# A nanobody against HisH

The target was imidazole glycerol phosphate synthase subunit HisH from an Actinomycetes bacterium.

Target sequence: MVKLIEIIDLEVCNVVSISNMFENLGFETRIVKSPGDLANGKKLILPGVGTFEPASRKLFELGWGDYLRSNKEDFELMGICIGMHLLGHGSDEGSGMGLGFIDATAKLIETKSASVPHVGWEELEIVKSNRTLDSSVFNKFYFSHSYYMSCDDKTDIDAVFHYGGDKFPAVISKGNIIGVQFHPEKSHRYGARLLESFASFNV

Starting nanobody, numbered sequentially along the chain: QVQLQESGGGLVQAGGSLRLSCVASGRLSDSHQMVWFRQAPGKERKFVAAIFDKYTSYAESVKGRFTISRDNAKNTVHLQMNSLKPEDTAVYYCHSYNYSDGQHYWGKGTQVTVSS

All structures and changes in binding were predicted computationally, and none was confirmed by measurement.

## 1. p.Gln33Tyr + p.Tyr58Thr + p.Ala59Phe

The binder's Gln33, in CDR1, lay against target Gly96 and hydrogen-bonded to its backbone, while in CDR2, Tyr58 grazed target His89 and Ala59 grazed His89 and Asp103. With these substitutions, predicted binding went down, and the starting design remained the running best. The variant could not be placed reliably on the target. Losing the glutamine's bond or crowding position 59 could have been responsible.

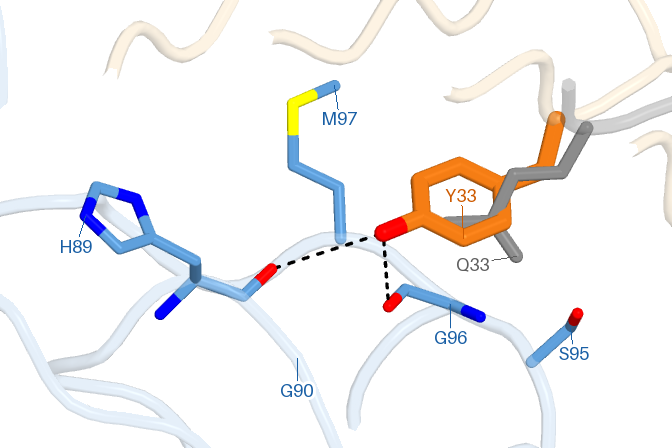
The p.Gln33Tyr site near target His89, Gly96 and Met97, with the old side chain gray, the new one orange and target residues blue. Dashes in these pictures mark polar contacts in a single prediction; the text counts only contacts that most of the models share.

## 2. p.Ile51Thr + p.Lys54Asn + p.Tyr97Phe

In CDR2, Ile51 brushed target Met97 and Lys54 formed a salt bridge with target Asp66. The binder's Tyr97, in CDR3, touched target Glu53 and Ser95, hydrogen-bonding to the former. The combination was predicted to impair binding severely and was discarded. No dependable complex emerged. A charge and a hydroxyl had been removed together, so neither could be blamed alone.

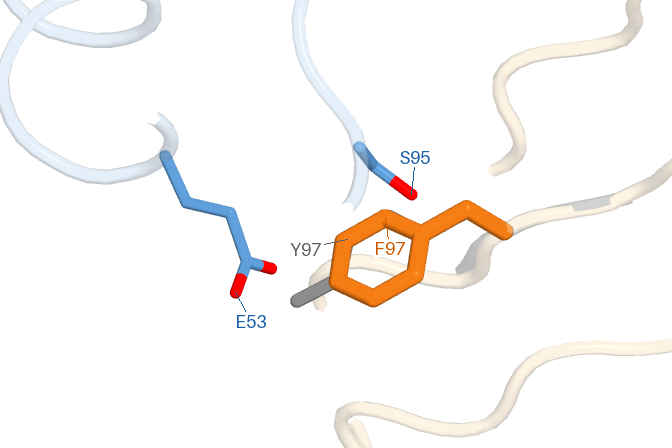
The p.Tyr97Phe site near target Glu53 and Ser95, with the variant overlaid on the earlier pose.

## 3. p.Ser57Phe

Ser57, in CDR2, hydrogen-bonded to target His89. Predicted binding by the p.Ser57Phe variant trailed far behind that of the running best. Its position on the target was uncertain. Phenylalanine could not replace the bond and was probably too bulky for the site.

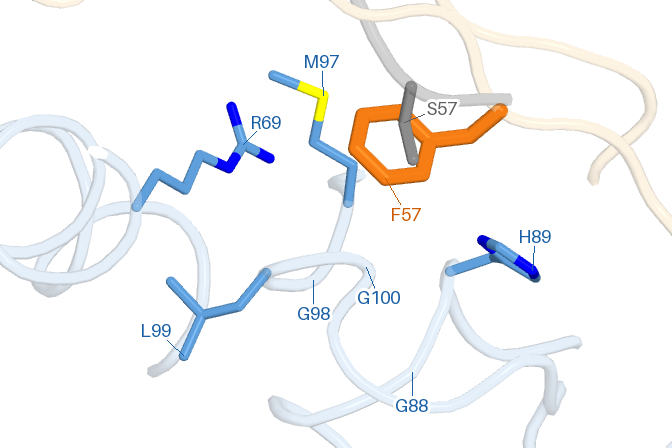
The p.Ser57Phe site near target Arg69, His89, Met97 and Gly98.

## 4. p.Tyr55Met

Tyr55, in CDR2, rested against Phe60 and Asp66 in the target's helices and hydrogen-bonded to Asp66. With methionine there, predicted binding fell sharply, and the variant was dropped. No trustworthy arrangement was found, perhaps because a flexible chain was a poor substitute for a flat ring beside target Phe60.

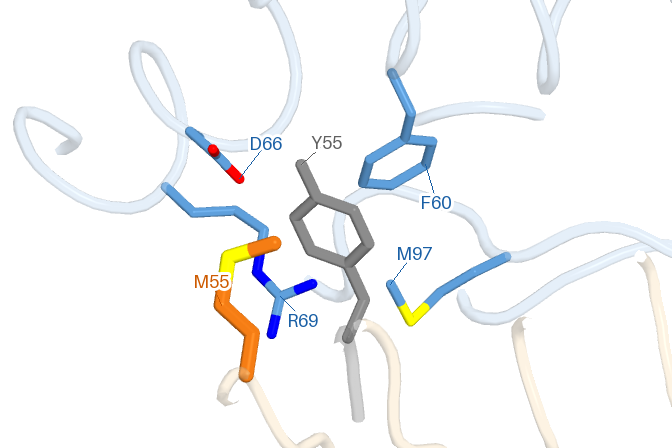
The p.Tyr55Met site near target Phe60, Asp66, Arg69 and Met97.

## 5. p.Tyr99Ala

The binder's Tyr99, in CDR3, leaned on target Gly96. The substitution was predicted to improve binding, and the variant became the running best.

Ala99 made no lasting contact, but other binder residues gained some. Tyr97 reached target Gly94, His104 hydrogen-bonded to the backbone of target Asp92, and framework Lys46 met target Asp152, although Glu60 no longer pressed against target Asp103. Removing the large ring may have let CDR3 settle more favorably along the target loop.

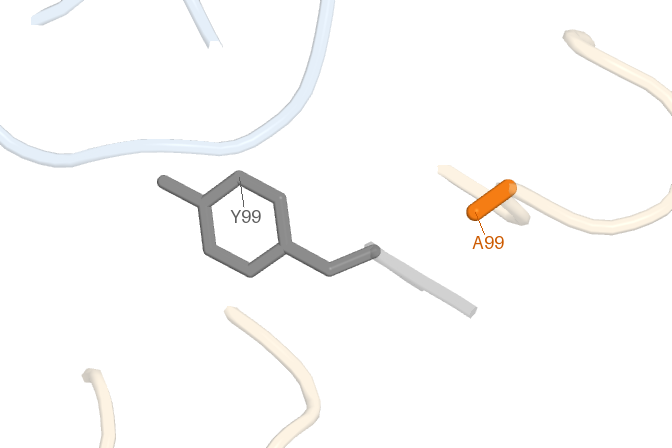
The p.Tyr99Ala site, with the old binder overlaid on the new pose and no target residue close enough to be drawn.

## 6. p.Tyr97Phe

The binder's Tyr97 now lay along target Gly94 and Ser95. Modelled binding by the p.Tyr97Phe variant resembled that of the running best, which was retained. Phenylalanine kept the same contacts, suggesting that the hydroxyl contributed little in this background.

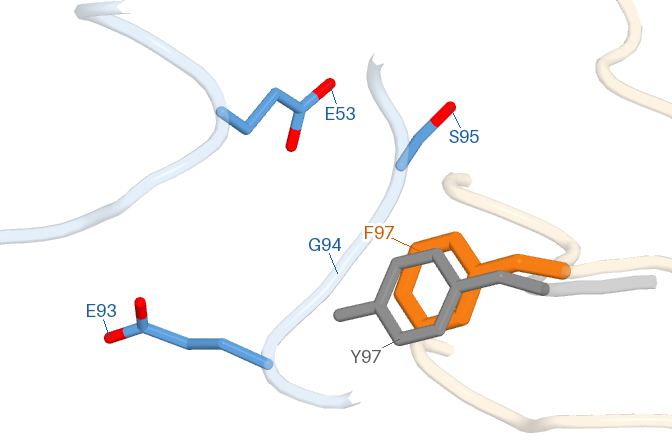
The p.Tyr97Phe site near target Glu53, Glu93, Gly94 and Ser95.

## 7. p.Tyr97His

The same tyrosine, beside target Gly94 and Ser95, was exchanged for histidine. Predicted binding dropped steeply, and the running best stood. The variant had no reliable placement. Since phenylalanine had been tolerated, the position probably needed nonpolar surface, which the polar imidazole ring supplied poorly.

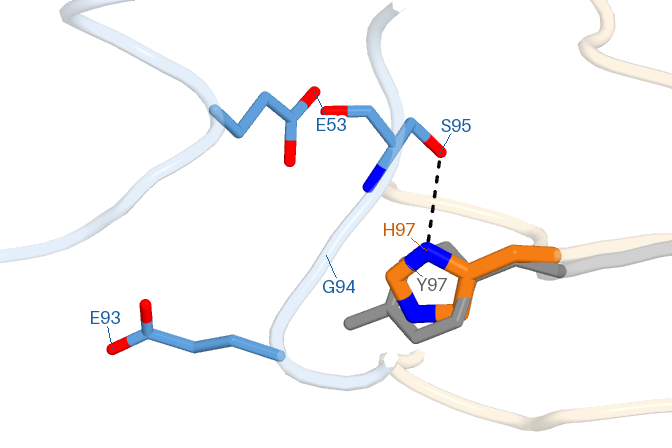
The p.Tyr97His site near target Glu53, Glu93, Gly94 and Ser95.

## 8. p.Phe52Tyr + p.Asp101Thr + p.His104Lys

Phe52, in CDR2, sat against target Met97. In CDR3, Asp101 had no regular partner, while His104 touched target Asp92 and bonded to its backbone. Together the substitutions were expected to weaken binding greatly, and none was kept. The complex could not be modelled with confidence. A hydroxyl beside the target's methionine or the loss of the histidine's bond might have contributed.

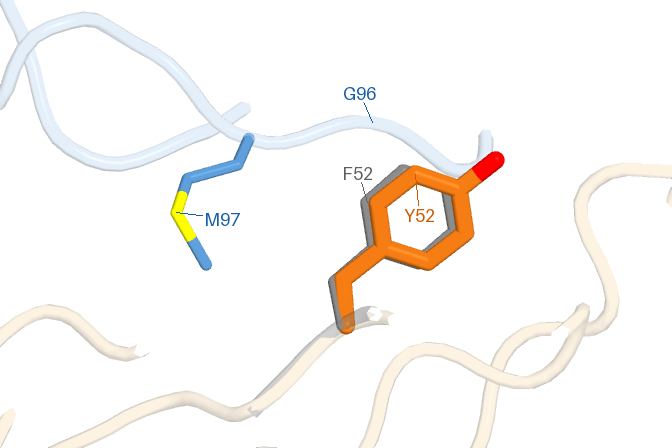
The p.Phe52Tyr site near target Gly96 and Met97, with the variant overlaid on the earlier pose.

## 9. p.Gln33Glu + p.Thr56Ile + p.His104Gln

The binder's Gln33 and His104 hydrogen-bonded to the target backbone at Gly96 and Asp92, respectively, and Thr56 of CDR2 bonded through its own backbone to target Arg69. Predicted binding by this variant fell far short of the running best. Its placement was unresolved. Glutamate lacks glutamine's hydrogen-bond donor, a plausible liability beside a backbone carbonyl, but its effect was not isolated.

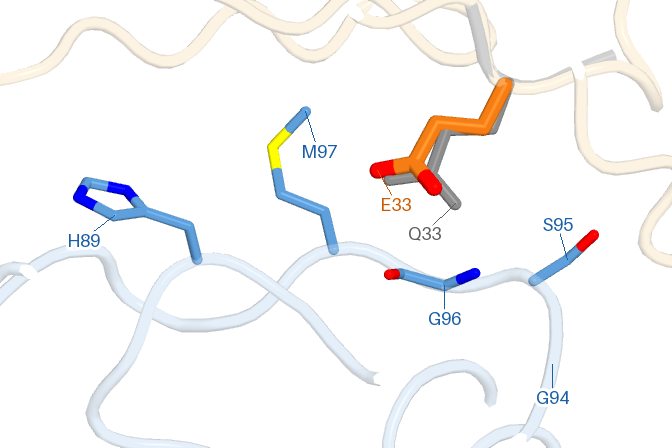
The p.Gln33Glu site near target His89, Ser95, Gly96 and Met97, with the variant overlaid on the earlier pose.

## 10. p.Tyr55Phe

The binder's Tyr55 contacted target Phe60, Asp66 and Met97, with a hydrogen bond to Asp66. When its hydroxyl was removed, predicted binding went down, and the tyrosine was retained. No convincing complex was obtained. The bond to Asp66 appeared useful in this background, though the smaller penalty than for methionine in the starting design suggested that the ring itself had value.

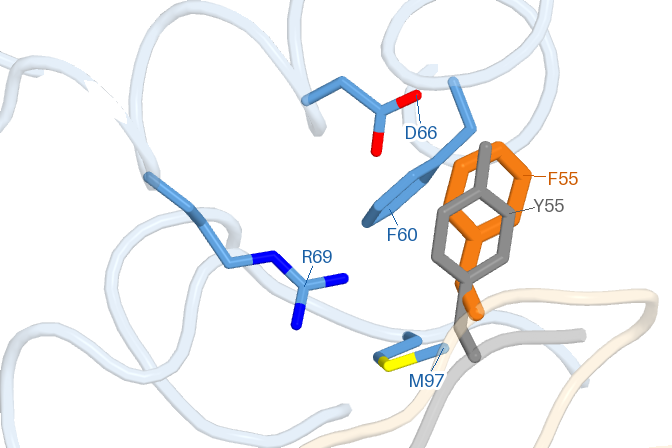
The p.Tyr55Phe site near target Phe60, Asp66, Arg69 and Met97.

## 11. p.Ala59Gly

The binder's Ala59 only skimmed target His89 and Asp103. The substitution made no appreciable difference to predicted binding and was not adopted. Glycine remained just as marginal a contact. Binder Glu60 gained a salt bridge with target Lys174, and binder Tyr97 touched target Glu93 and bonded to its backbone, yet these additions brought no evident benefit.

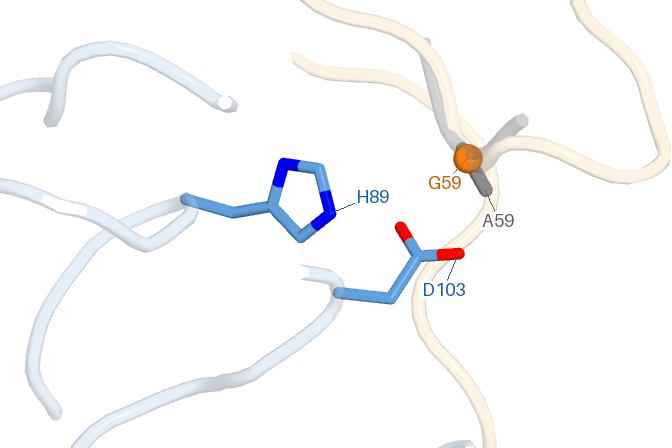
The p.Ala59Gly site near target His89 and Asp103.

## 12. p.Lys54Asp

In the running best, Lys54 made only slight contact with target Asp66. Computed binding by the p.Lys54Asp variant lagged far behind, and the lysine stayed. The variant could not be positioned reliably. Placing one carboxylate near another probably introduced repulsion, even where the original contact had been light.

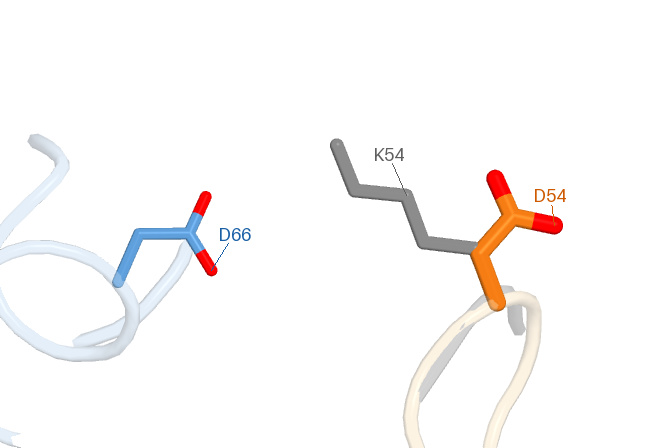
The p.Lys54Asp site near target Asp66.

## 13. p.Ser57Asn

The binder's Ser57 hydrogen-bonded to target His89 and touched Met97. With asparagine in its place, predicted binding went up, and the variant became the running best.

Asn57 kept the contact with target Met97 and exchanged the His89 bond for bonds to Arg69 and the Gly98 backbone. Elsewhere, binder Lys46 turned its contact with target Asp152 into a salt bridge, while His104 lost its bond to target Asp92. A compact amide, able both to donate and to accept hydrogen bonds, seemed well suited to linking the target's helix and loop.

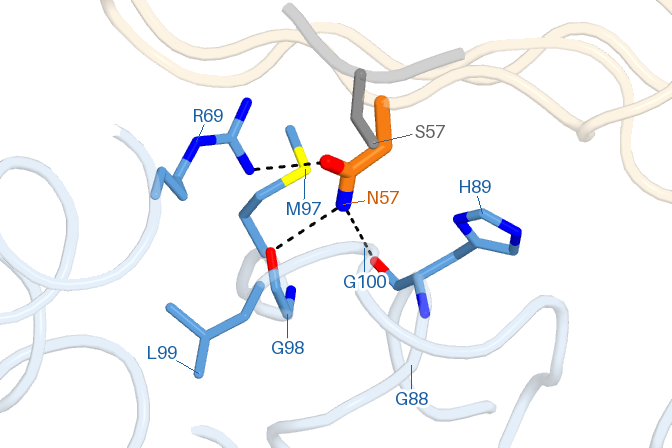
The p.Ser57Asn site near target Arg69, His89, Met97 and Gly98.

## 14. p.His32Tyr + p.Tyr55Asn + p.Asn57Leu

His32, in CDR1, had no steady partner. Binder Tyr55 lay against target Phe60, Asp66 and Met97 and bonded to Asp66, while Asn57 touched target Met97 and bonded to Arg69 and Gly98. The combination was predicted to impair binding markedly and was set aside.

Tyr32 likewise found no partner. Asn55 still touched target Phe60 and Met97 but lost Asp66, and Leu57 met target His89, Met97 and Gly100 without hydrogen bonding. The binder's Lys46 and Lys54 salt bridges disappeared, although His104 regained its bond. The loss of the ring and of these polar links probably outweighed the new packing.

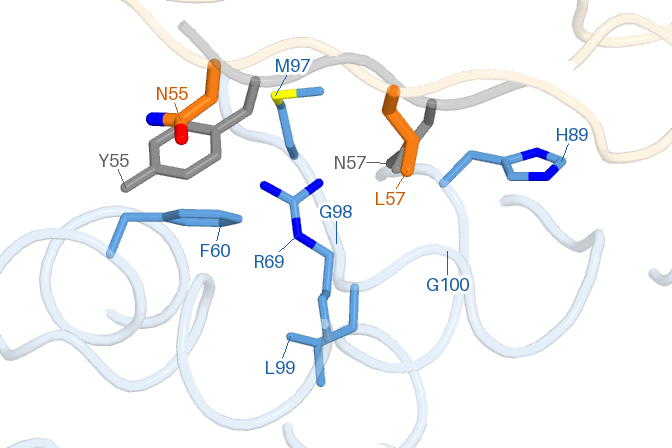
The p.Asn57Leu and p.Tyr55Asn sites near target Phe60, Arg69, His89 and Met97.

## 15. p.Ala50Trp + p.Ile51His + p.Phe52Met

All three CDR2 residues lightly touched target Met97 in the running best. Modelled binding by the variant was far weaker, and it was not carried forward.

Trp50 spread over target His89, Gly90 and Met97, His51 had no stable contact, and Met52 merely brushed target Ser95 and Gly96. Binder Gln33 also reached target Ser95. The contacts did not readily explain so large a decline, although the substitutions might have distorted CDR2.

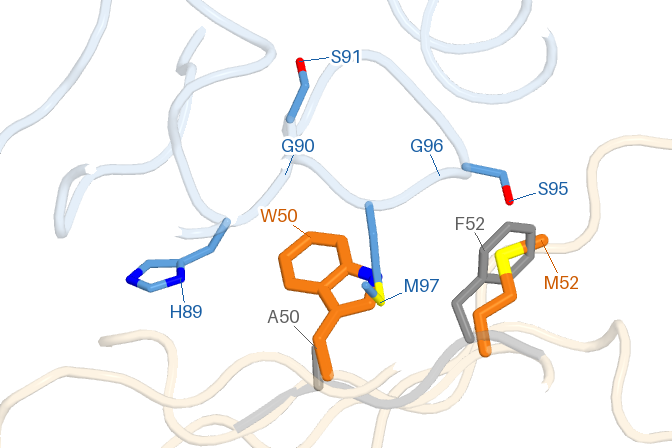
The p.Ala50Trp and p.Phe52Met sites near target His89, Gly90, Ser95, Gly96 and Met97.

## 16. p.Tyr55Phe + p.Ala59Gly + p.Tyr97Ile

Binder Tyr55 contacted target Phe60, Asp66 and Met97 and bonded to Asp66. Ala59 grazed target His89 and Asp103, and Tyr97 rested on target Ser95. With all three replaced, predicted binding rose substantially, and the variant became the running best.

Phe55 lay against target Phe60, Asp66 and Arg69, Gly59 stayed peripheral, and Ile97 fitted along target Asp92, Gly94 and Ser95. Binder Phe52 reached target Phe60 and His104 recovered its bond to target Asp92, while Lys46 lost its salt bridge.

In an earlier background, p.Tyr55Phe alone had been unfavorable and p.Ala59Gly neutral. The nonpolar, branched isoleucine was therefore a plausible contributor, but it was never tested alone. The gain could also have depended on the combination or on the presence of Asn57.

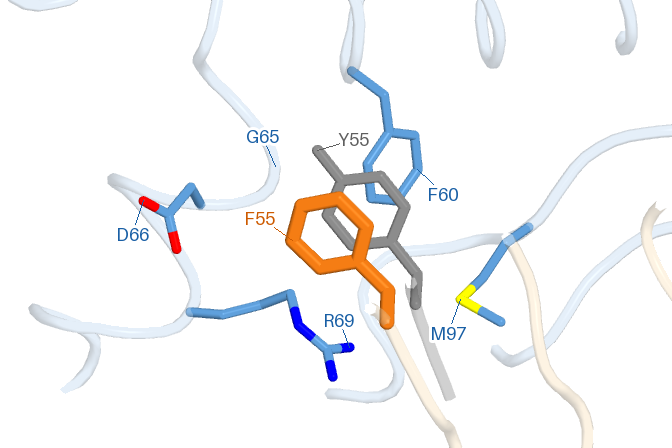
The p.Tyr55Phe site near target Phe60, Asp66, Arg69 and Met97.

## 17. p.Gln33Ile + p.Gly59Leu + p.Asn98Tyr

Binder Gln33 still touched target Gly96 and bonded to its backbone, Gly59 skimmed target His89 and Asp103, and Asn98 of CDR3 had no consistent contact. The substitutions were predicted to impair binding heavily and were rejected. No credible complex emerged. As in variant 1, the glutamine had been lost and position 59 enlarged together, so the cause remained ambiguous.

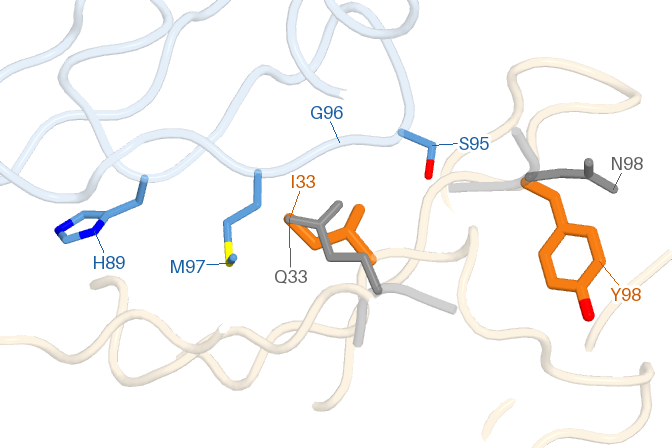
The p.Gln33Ile and p.Asn98Tyr sites near target His89, Ser95, Gly96 and Met97.

## The final design and the target's preferences

The best design overall was variant 16, carrying p.Tyr55Phe + p.Ser57Asn + p.Ala59Gly + p.Tyr97Ile + p.Tyr99Ala. Its interface was modelled with confidence, and its predicted binding far exceeded that of the starting nanobody.

Final sequence: QVQLQESGGGLVQAGGSLRLSCVASGRLSDSHQMVWFRQAPGKERKFVAAIFDKFTNYGESVKGRFTISRDNAKNTVHLQMNSLKPEDTAVYYCHSINASDGQHYWGKGTQVTVSS

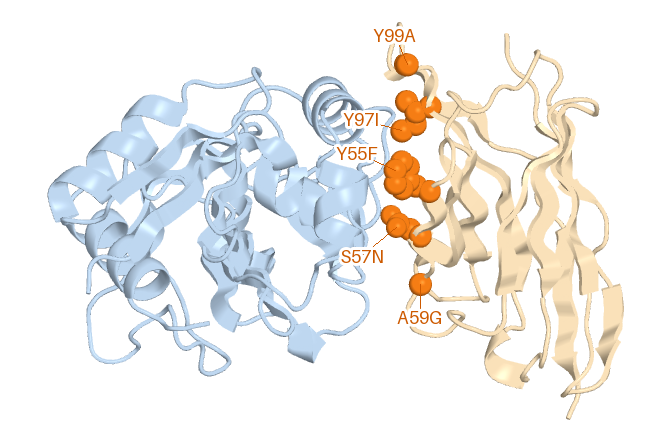
The whole final complex, with the target pale blue, the binder pale orange and the side chains that differ from the start as orange spheres.

In CDR2, the predictions favored an aromatic ring at binder position 55 against target Phe60, with the value of its hydroxyl depending on context. They also favored a positive charge at 54 near target Asp66 and a compact amide at 57 bonding to target Arg69 and Gly98. Phe52 covered target Phe60 and Met97, and the Thr56 backbone engaged target Arg69.

Along the target loop from Asp92 to Gly96, the predictions favored nonpolar surface at binder position 97 and a small residue at 99. Binder Gln33 and His104 supplied hydrogen bonds to the loop's backbone and appeared worth keeping, although they were only ever replaced in combinations. The framework contributed through untested contacts: Glu44 with target Lys107, Lys46 with Asp152, Phe47 with His89, and Glu60 with Asp103 and Lys174.

The clearest binder changes to avoid, according to the predictions, were a negative charge at 54, methionine at 55, a bulky hydrophobic ring at 57 and histidine at 97. Large residues at 59 and wholesale replacement of positions 50 to 52 were also disfavored, though only on the evidence of combined substitutions.